# Side-chain changes in a minibinder against a helix-hairpin-helix protein

The target is a helix-hairpin-helix DNA-binding motif class 1 domain-containing protein from Gammaproteobacteria.

Target sequence: MWKSIPYLILSLFLFGAQPLLAEPIDVNTASAEELAQLKGVGPSKAQAIIAYRDQHGPFVAVGELTQVRGLGPKFLEQNAEAITVSQPVADAARP

Starting sequence of the 90-residue minibinder: MSMEEYWNKLEDLVNRLVASEDEEEKERIRQEAIKVGEEAIRLAERLGHALLRIIFESPVGALKYRPPEMAKKFMEIHRELFFELVRRLQ

Predicted complex (target, then binder):
Amino acid sequence: MWKSIPYLILSLFLFGAQPLLAEPIDVNTASAEELAQLKGVGPSKAQAIIAYRDQHGPFVAVGELTQVRGLGPKFLEQNAEAITVSQPVADAARP
Amino acid sequence: MSMEEYWNKLEDLVNRLVASEDEEEKERIRQEAIKVGEEAIRLAERLGHALLRIIFESPVGALKYRPPEMAKKFMEIHRELFFELVRRLQ
């Protein structure tokens, strides 16, 4: 009765249990753990993604991920809606 | 303009940009290529097509922040997938 807090959480899950509108993973700020959640990305490739952005600067577009060994057009197909460049630095940067 | 027309125009501009040795011409071509690519991105967004958007964002990002040869490389990598997707839209 007054211990019905779980039903409120369940009600929120019914509205928020939709898999749609989940925020994409930002490849410039994501941790290795977050990157490893992408399809076809294990711990080794997650570290490779981080190594690439550390060496070359932030990714300027999602498609630049194809420069990481083992990631190609199929990876982009599989993850197109799951990845983003969250900062519009590539879009809003320098004149 | 159609997605295929945007791709062909962007590909032509990027090829001409890489081939040019005149810095004023290169800058003019680069800005036009960015404009064309951004128009294609907006069309892909209106279509709700995340993969077509990514395909054009790659060369546009390179045109803004990488050597122009990288924009050409991205277009070459994406070319087969792009035309496959365009075929599906017909």

All structures and binding outcomes described here are computational predictions, and none comes from an experiment.

## 1. K73A

Lys73, in helix 4 of the binder, forms a hydrogen bond with target Gln67, and K73A cuts its side chain back to a methyl group. Predicted binding after this mutation is reduced. Ala73 keeps no stable contact, although binder His78 now rests against target Gly63. The loss probably reflects the value of a long polar side chain that can reach the glutamine amide. The starting design remains the current lead.

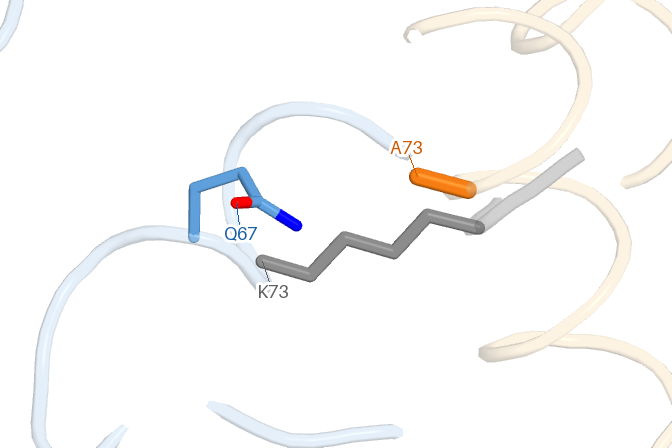
K73A beside target Gln67, with the old side chain in gray, the new one in orange and the target residue in blue. These views use one predicted model apiece and draw its polar contacts as dashes; the text goes by what most predictions agree on, which may be fewer bonds.

## 2. F74R

The adjacent binder residue, Phe74, lies against target Glu64 and Gln67. Under F74R, the modelled affinity falls steeply. The mutant cannot be placed on the target with confidence, so its contacts are unknown. Although Glu64 offers an opposite charge, the position may be too enclosed for a long side chain whose charged end needs water around it.

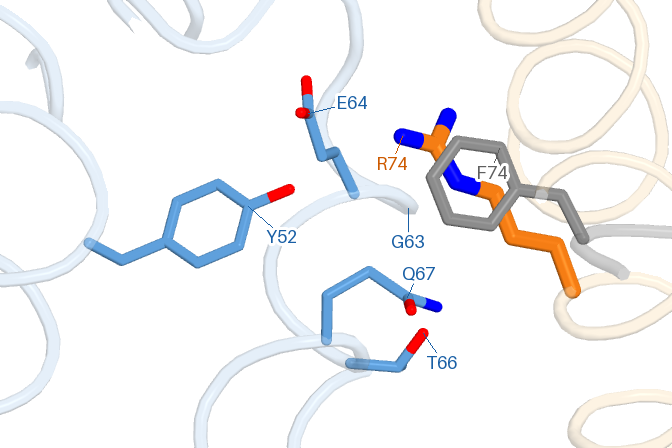
F74R with target Tyr52, Gly63, Glu64, Thr66 and Gln67.

## 3. E57K

Glu57, in binder helix 3, only grazes target Ala61, and E57K reverses its charge. Placed in the current lead, the mutation shifts predicted binding unfavorably. Lys57 makes the same marginal contact, so the contacts do not explain the result. Longer-range electrostatics or the stability of the binder itself may be involved.

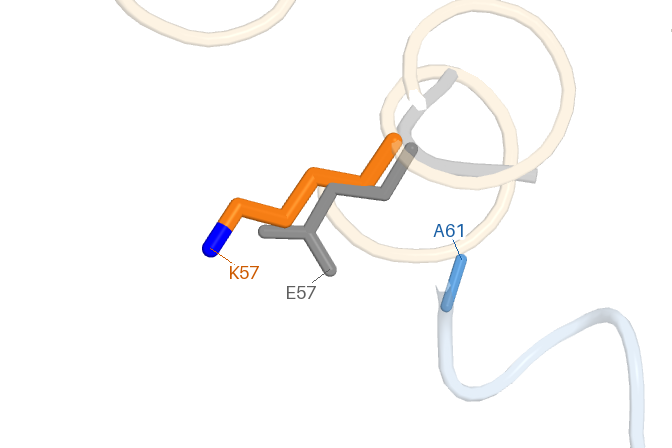
E57K next to target Ala61.

## 4. I54L

Ile54, also in binder helix 3, sits against the nonpolar side chains of target Val62 and Ala80. I54L preserves its volume but moves the branch point, and the computed verdict is a loss. Leu54 retains both partners, while binder His78 gains contact with target Leu76. Since no partner is lost, the likely difference lies in how closely each isomer fits the surface.

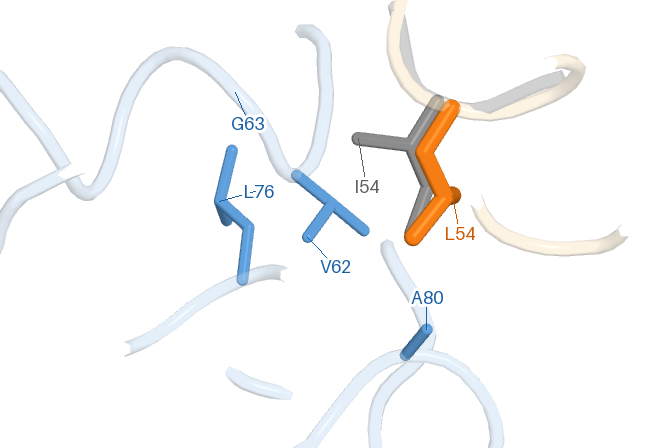
I54L among target Val62, Gly63, Leu76 and Ala80.

## 5. I54V

I54V keeps the branching of binder Ile54 but removes one carbon from the side chain that spans target Val62 and Ala80. Binding after this mutation is predicted to be weaker. Val54 reaches only Val62, and a new contact between binder Ala50 and target Glu81 does not compensate. Together with the leucine mutant, this suggests that both the length and the shape of isoleucine matter.

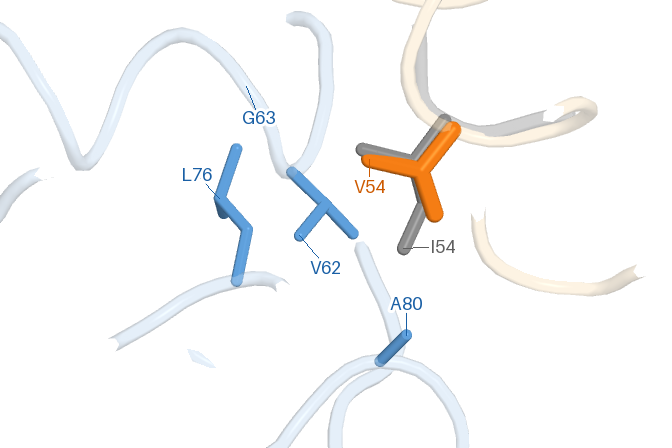
I54V among target Val62, Gly63, Leu76 and Ala80.

## 6. I77T

Ile77, in binder helix 4, rests on target Pro73. Under I77T, which introduces a smaller side chain bearing a hydroxyl group, the predicted affinity rises. Thr77 only brushes target Thr66, Gln67 and Pro73, but neighboring binder His78 now hydrogen-bonds to target Thr66 and lies against Gly63 and Leu76. Less bulk at position 77 plausibly lets the histidine settle onto the target. The mutant becomes the current lead.

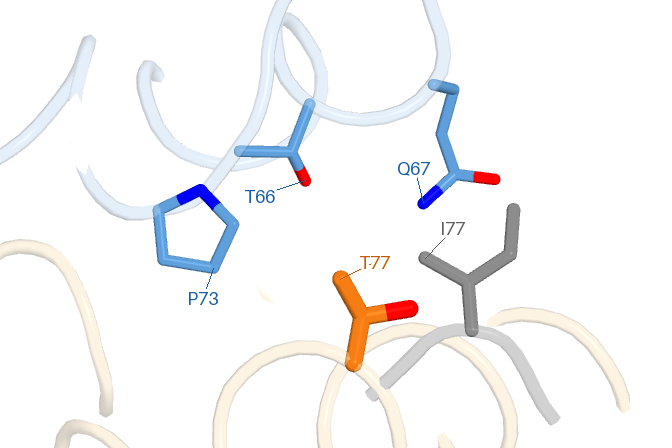
I77T with target Thr66, Gln67 and Pro73.

## 7. L81F

One turn further along helix 4, binder Leu81 contacts target Pro73 and Glu77. L81F, added to the current lead, shifts modelled binding favorably. Phe81 keeps the same partners, while binder Lys73 and His78 lose their packing against target Gln67 and Leu76, respectively. A broad aromatic face may cover the proline ring and the aliphatic part of the glutamate better than leucine does. The current lead now carries I77T/L81F.

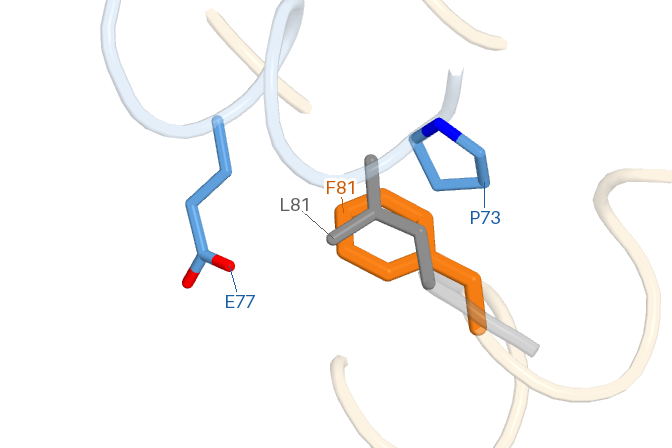
L81F with target Pro73 and Glu77.

## 8. R66P

Arg66 lies in the binder loop between helices 3 and 4. It hydrogen-bonds to the backbone of target Pro58, leans on Val60 and forms a salt bridge with Glu64. For R66P, the predicted verdict is a large loss. Pro66 has no lasting contact, and binder Leu51 parts from target Ala80. Proline restricts backbone geometry and lacks an amide hydrogen, so it may distort the loop and disturb the seating of the adjoining helices.

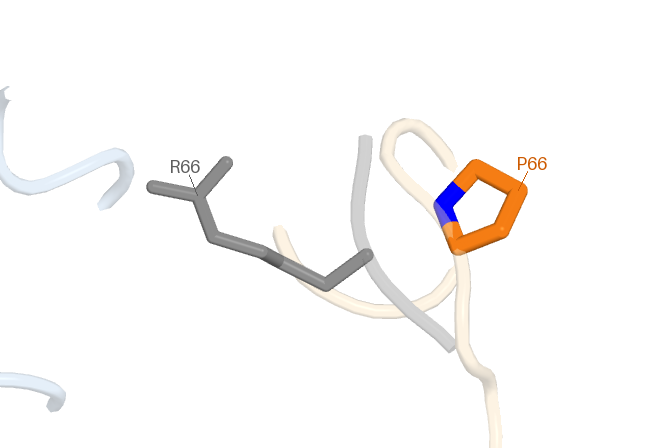
R66P with the old binder laid onto the new pose and no target residue close enough to be drawn.

## 9. D12E

Asp12, in binder helix 1, makes no persistent contact with the target, and D12E lengthens it by one methylene group. Predicted binding afterward is essentially unchanged. Glu12 also finds no partner, although binder Tyr65 picks up a contact with target Pro88. A charge-preserving change outside the interface probably matters little, and the current lead keeps Asp12.

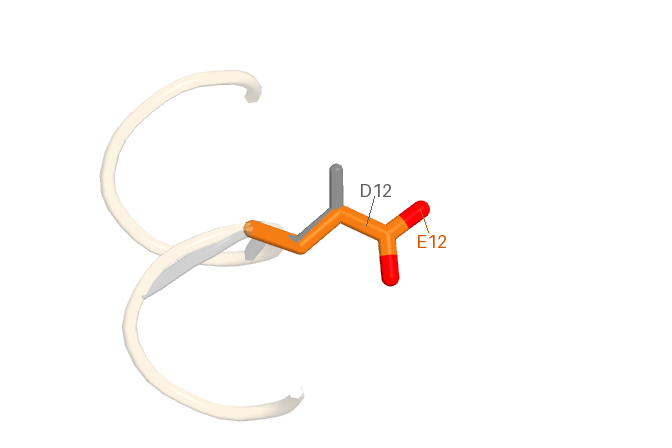
D12E with the old binder superposed on the new pose and no target residue near enough to show.

## 10. T77F

In the current lead, binder Thr77 makes only glancing contact with target Pro73. Under T77F, the computed affinity moves downward. Phe77 gains packing against target Thr66, but binder Ser58 loses its hydrogen bond to the backbone of target Gly63. Threonine thus outperforms both larger, more hydrophobic residues, which suggests that bulk here interferes with contacts made elsewhere.

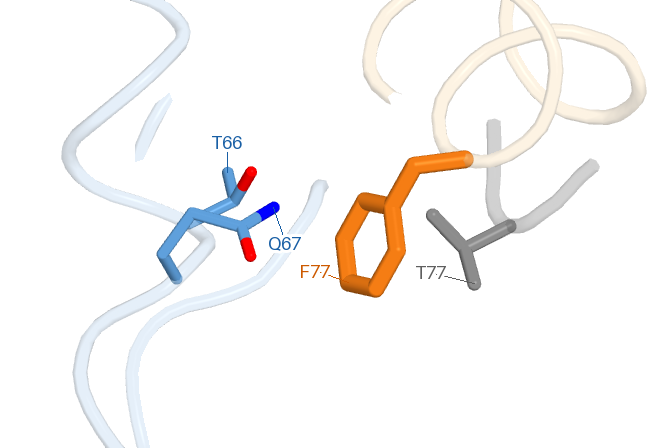
T77F with target Thr66 and Gln67.

## 11. I54R

Binder Ile54 now touches target Leu76 as well as Val62 and Ala80. Placing I54R in the current lead shifts predicted binding sharply for the worse. Arg54 keeps contact with Val62 and hydrogen-bonds to the backbone of target Ala80 and Ile83, while binder Leu51 loses its contact with Ala80. The new bonds apparently cannot repay the cost of lost packing and of placing a charge on a hydrophobic patch.

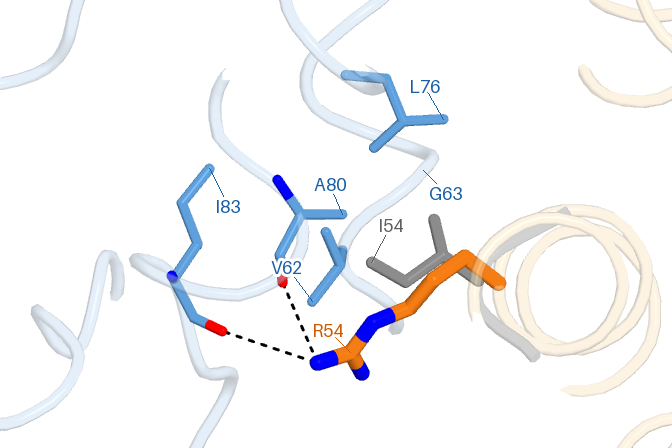
I54R among target Val62, Gly63, Leu76, Ala80 and Ile83.

## 12. F81D

Binder Phe81 covers target Pro73 and Glu77, and F81D exchanges its ring for a short acidic side chain. The modelled verdict is a large loss. Asp81 reaches only Pro73, and binder Leu51 no longer meets target Ala80. The mutation removes nonpolar surface and brings a negative charge near Glu77, and both effects probably contribute.

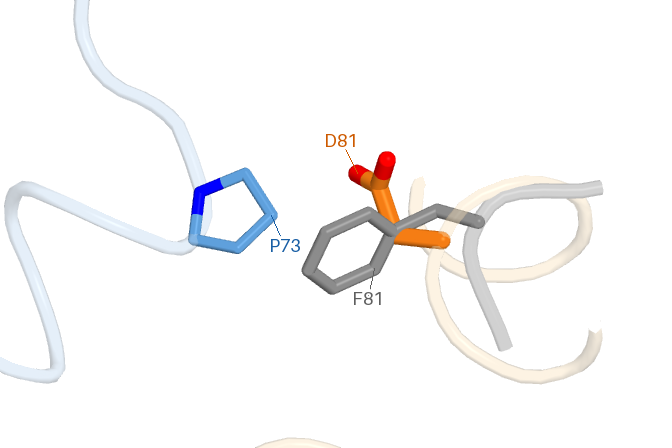
F81D beside target Pro73, with the old binder laid onto the new pose.

## 13. F74L

In the current lead, binder Phe74 lies against target Gly63 and Leu76. Binding after F74L, which substitutes a smaller nonpolar side chain, is predicted to improve. Leu74 rests on target Gln67 instead, and binder Lys73 regains its packing on that residue, although the hydrogen bond from binder Ser58 to the target Gly63 backbone disappears. Leucine may suit a confined space while keeping it hydrophobic. The current lead becomes F74L/I77T/L81F.

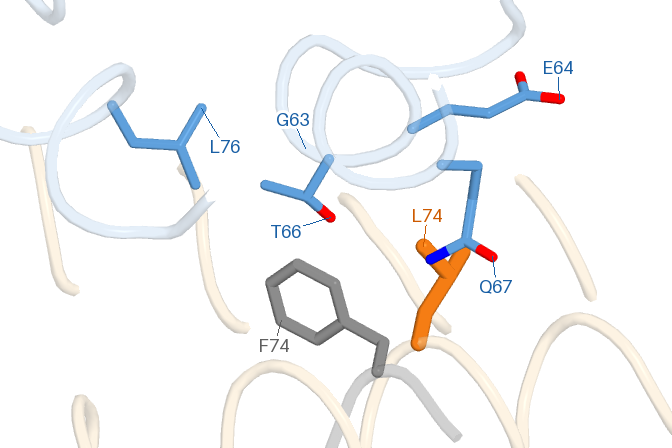
F74L with target Gly63, Glu64, Thr66, Gln67 and Leu76.

## 14. A62R

Ala62, in binder helix 3, lightly touches target Val60. Under A62R, the expected affinity declines. Arg62 packs against target Glu64 and forms a salt bridge with it, and binder Ser58 recovers its bond to target Gly63. Meanwhile, binder Arg66 loses its own bridge to Glu64 and its contacts with target His56 and Val60. The new salt bridge therefore only replaces an existing one, and crowding two arginines together may carry a cost of its own.

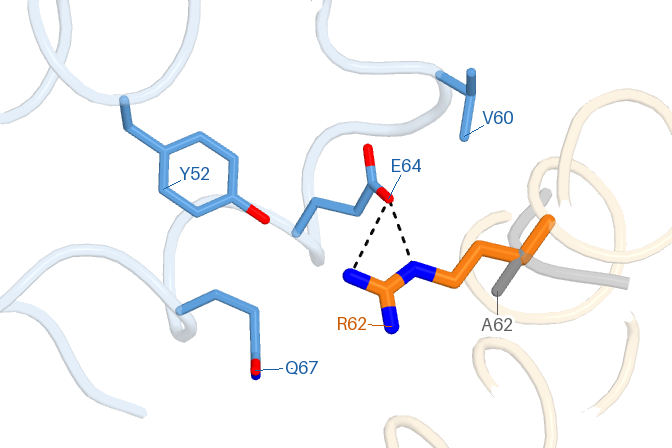
A62R with target Tyr52, Val60, Glu64 and Gln67.

## 15. M70V

Met70, early in binder helix 4, skims target Tyr52, Glu64 and Gln67. Introduced into the current lead, M70V shifts computed binding unfavorably. Val70 makes no consistent contact with the target. The light contacts of methionine may be useful in sum, and the lower helix propensity of valine could add to the penalty.

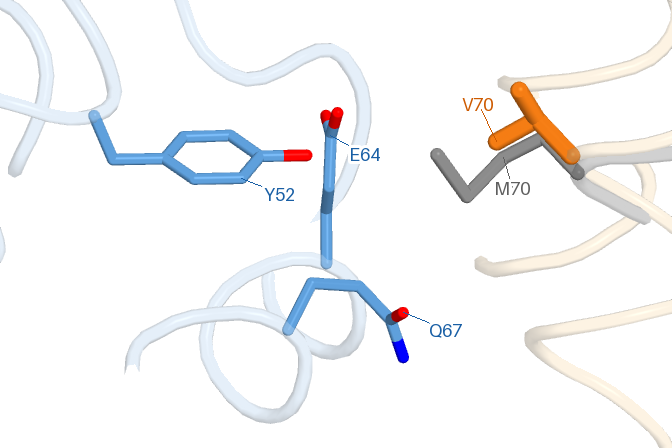
M70V with target Tyr52, Glu64 and Gln67.

## 16. R66S

Binder Arg66 now hydrogen-bonds to the backbone of target His56 and Pro58, rests on Val60 and pairs with Glu64. For R66S, the predicted verdict is neutral. Ser66 merely grazes target Val60 and Arg94, while binder Pro67 gains contact with target Pro95. The polar bonds of arginine may yield little net benefit in competition with water. The result also suggests that R66P suffers more from backbone restriction than from lost contacts. The current lead retains Arg66.

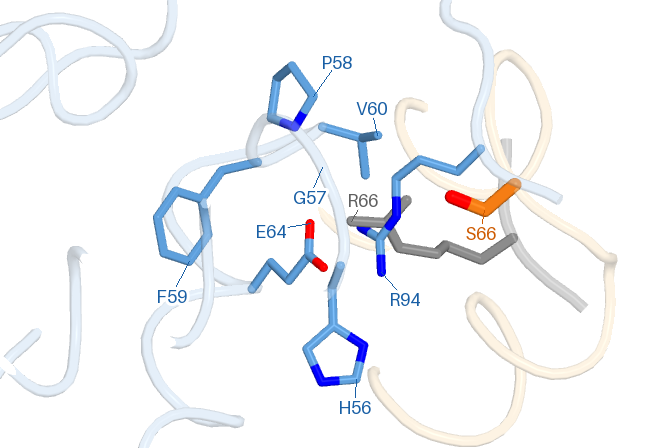
R66S with target His56 through Val60, Glu64 and Arg94.

## 17. L74Y

Binder Leu74 sits against target Gln67, and L74Y replaces it with a hydroxyl-bearing aromatic ring. Predicted binding after this mutation is greatly reduced. Tyr74 packs against target Glu64 and Gln67 and hydrogen-bonds to Glu64, so the contacts alone do not account for the loss. Read alongside arginine and phenylalanine, tyrosine points to a site that disfavors bulk, especially bulk with a polar tip.

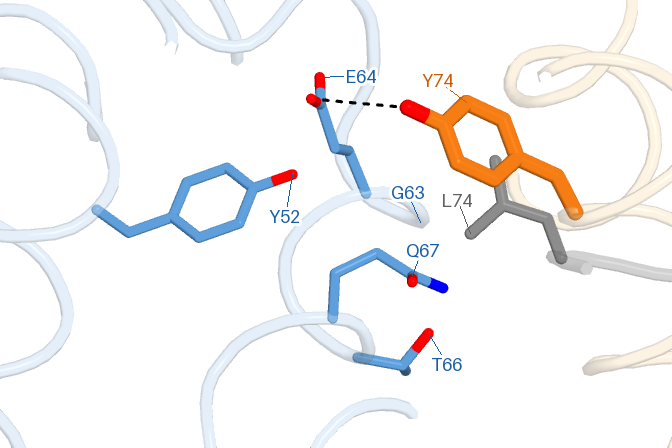
L74Y with target Tyr52, Gly63, Glu64, Thr66 and Gln67.

## 18. F81D

With Leu74 in the current lead, binder Phe81 still contacts target Pro73 and Glu77. Under F81D in this background, the modelled affinity drops steeply. Asp81 scarcely reaches Pro73, and binder His78 loses its packing on target Gly63 and Thr66 and its hydrogen bond to Thr66. Binder Ser58 and Thr77 gain contacts with Gly63 and Thr66, respectively, without rescuing the mutant. The wider disruption differs between the two backgrounds, so the shared cause is probably the exchange of a ring for a charge near Glu77.

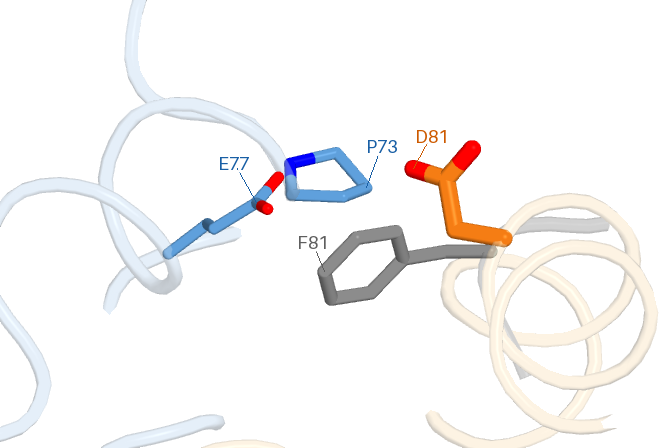
F81D with target Pro73 and Glu77.

## The final design and what the target favors

The best design is F74L/I77T/L81F. It is predicted to bind far better than the starting design, and its interface is modelled with confidence.

Final sequence: MSMEEYWNKLEDLVNRLVASEDEEEKERIRQEAIKVGEEAIRLAERLGHALLRIIFESPVGALKYRPPEMAKKLMETHREFFFELVRRLQ

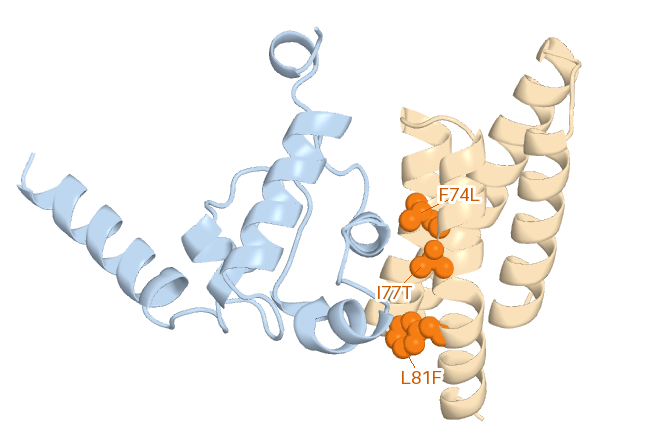
The final complex, with the target in pale blue, the binder in pale orange and the side chains changed by F74L/I77T/L81F as orange spheres.

On binder helix 3, the predictions favor closely fitted nonpolar side chains. Ile54 covers target Val62, Leu76 and Ala80, and is preferred to leucine, valine and especially arginine. Binder Leu51 extends this packing over target Leu76, Glu77 and Ala80, and binder Tyr65 rests on target Val60, although neither is tested by mutation. In the following loop, binder position 66 accepts arginine or serine despite their very different contacts.

On binder helix 4, the predictions favor an aromatic ring at position 81 against target Pro73 and Glu77, a medium-sized aliphatic residue at 74 and lysine at 73 against target Gln67, and methionine over valine at 70. A small residue at 77 appears to leave binder His78 room to engage target Gly63 and Thr66. Binder Arg88 adds a salt bridge to target Glu77, whose contribution is untested.

In the binder, the predictions argue most strongly against arginine at 54 or 74, tyrosine at 74, aspartate at 81 and proline at 66. They also disfavor bulk at 77, lysine at 57 and arginine at 62. Overall, they favor nonpolar side chains sized to each site over larger polar ones, even when those form new hydrogen bonds or salt bridges.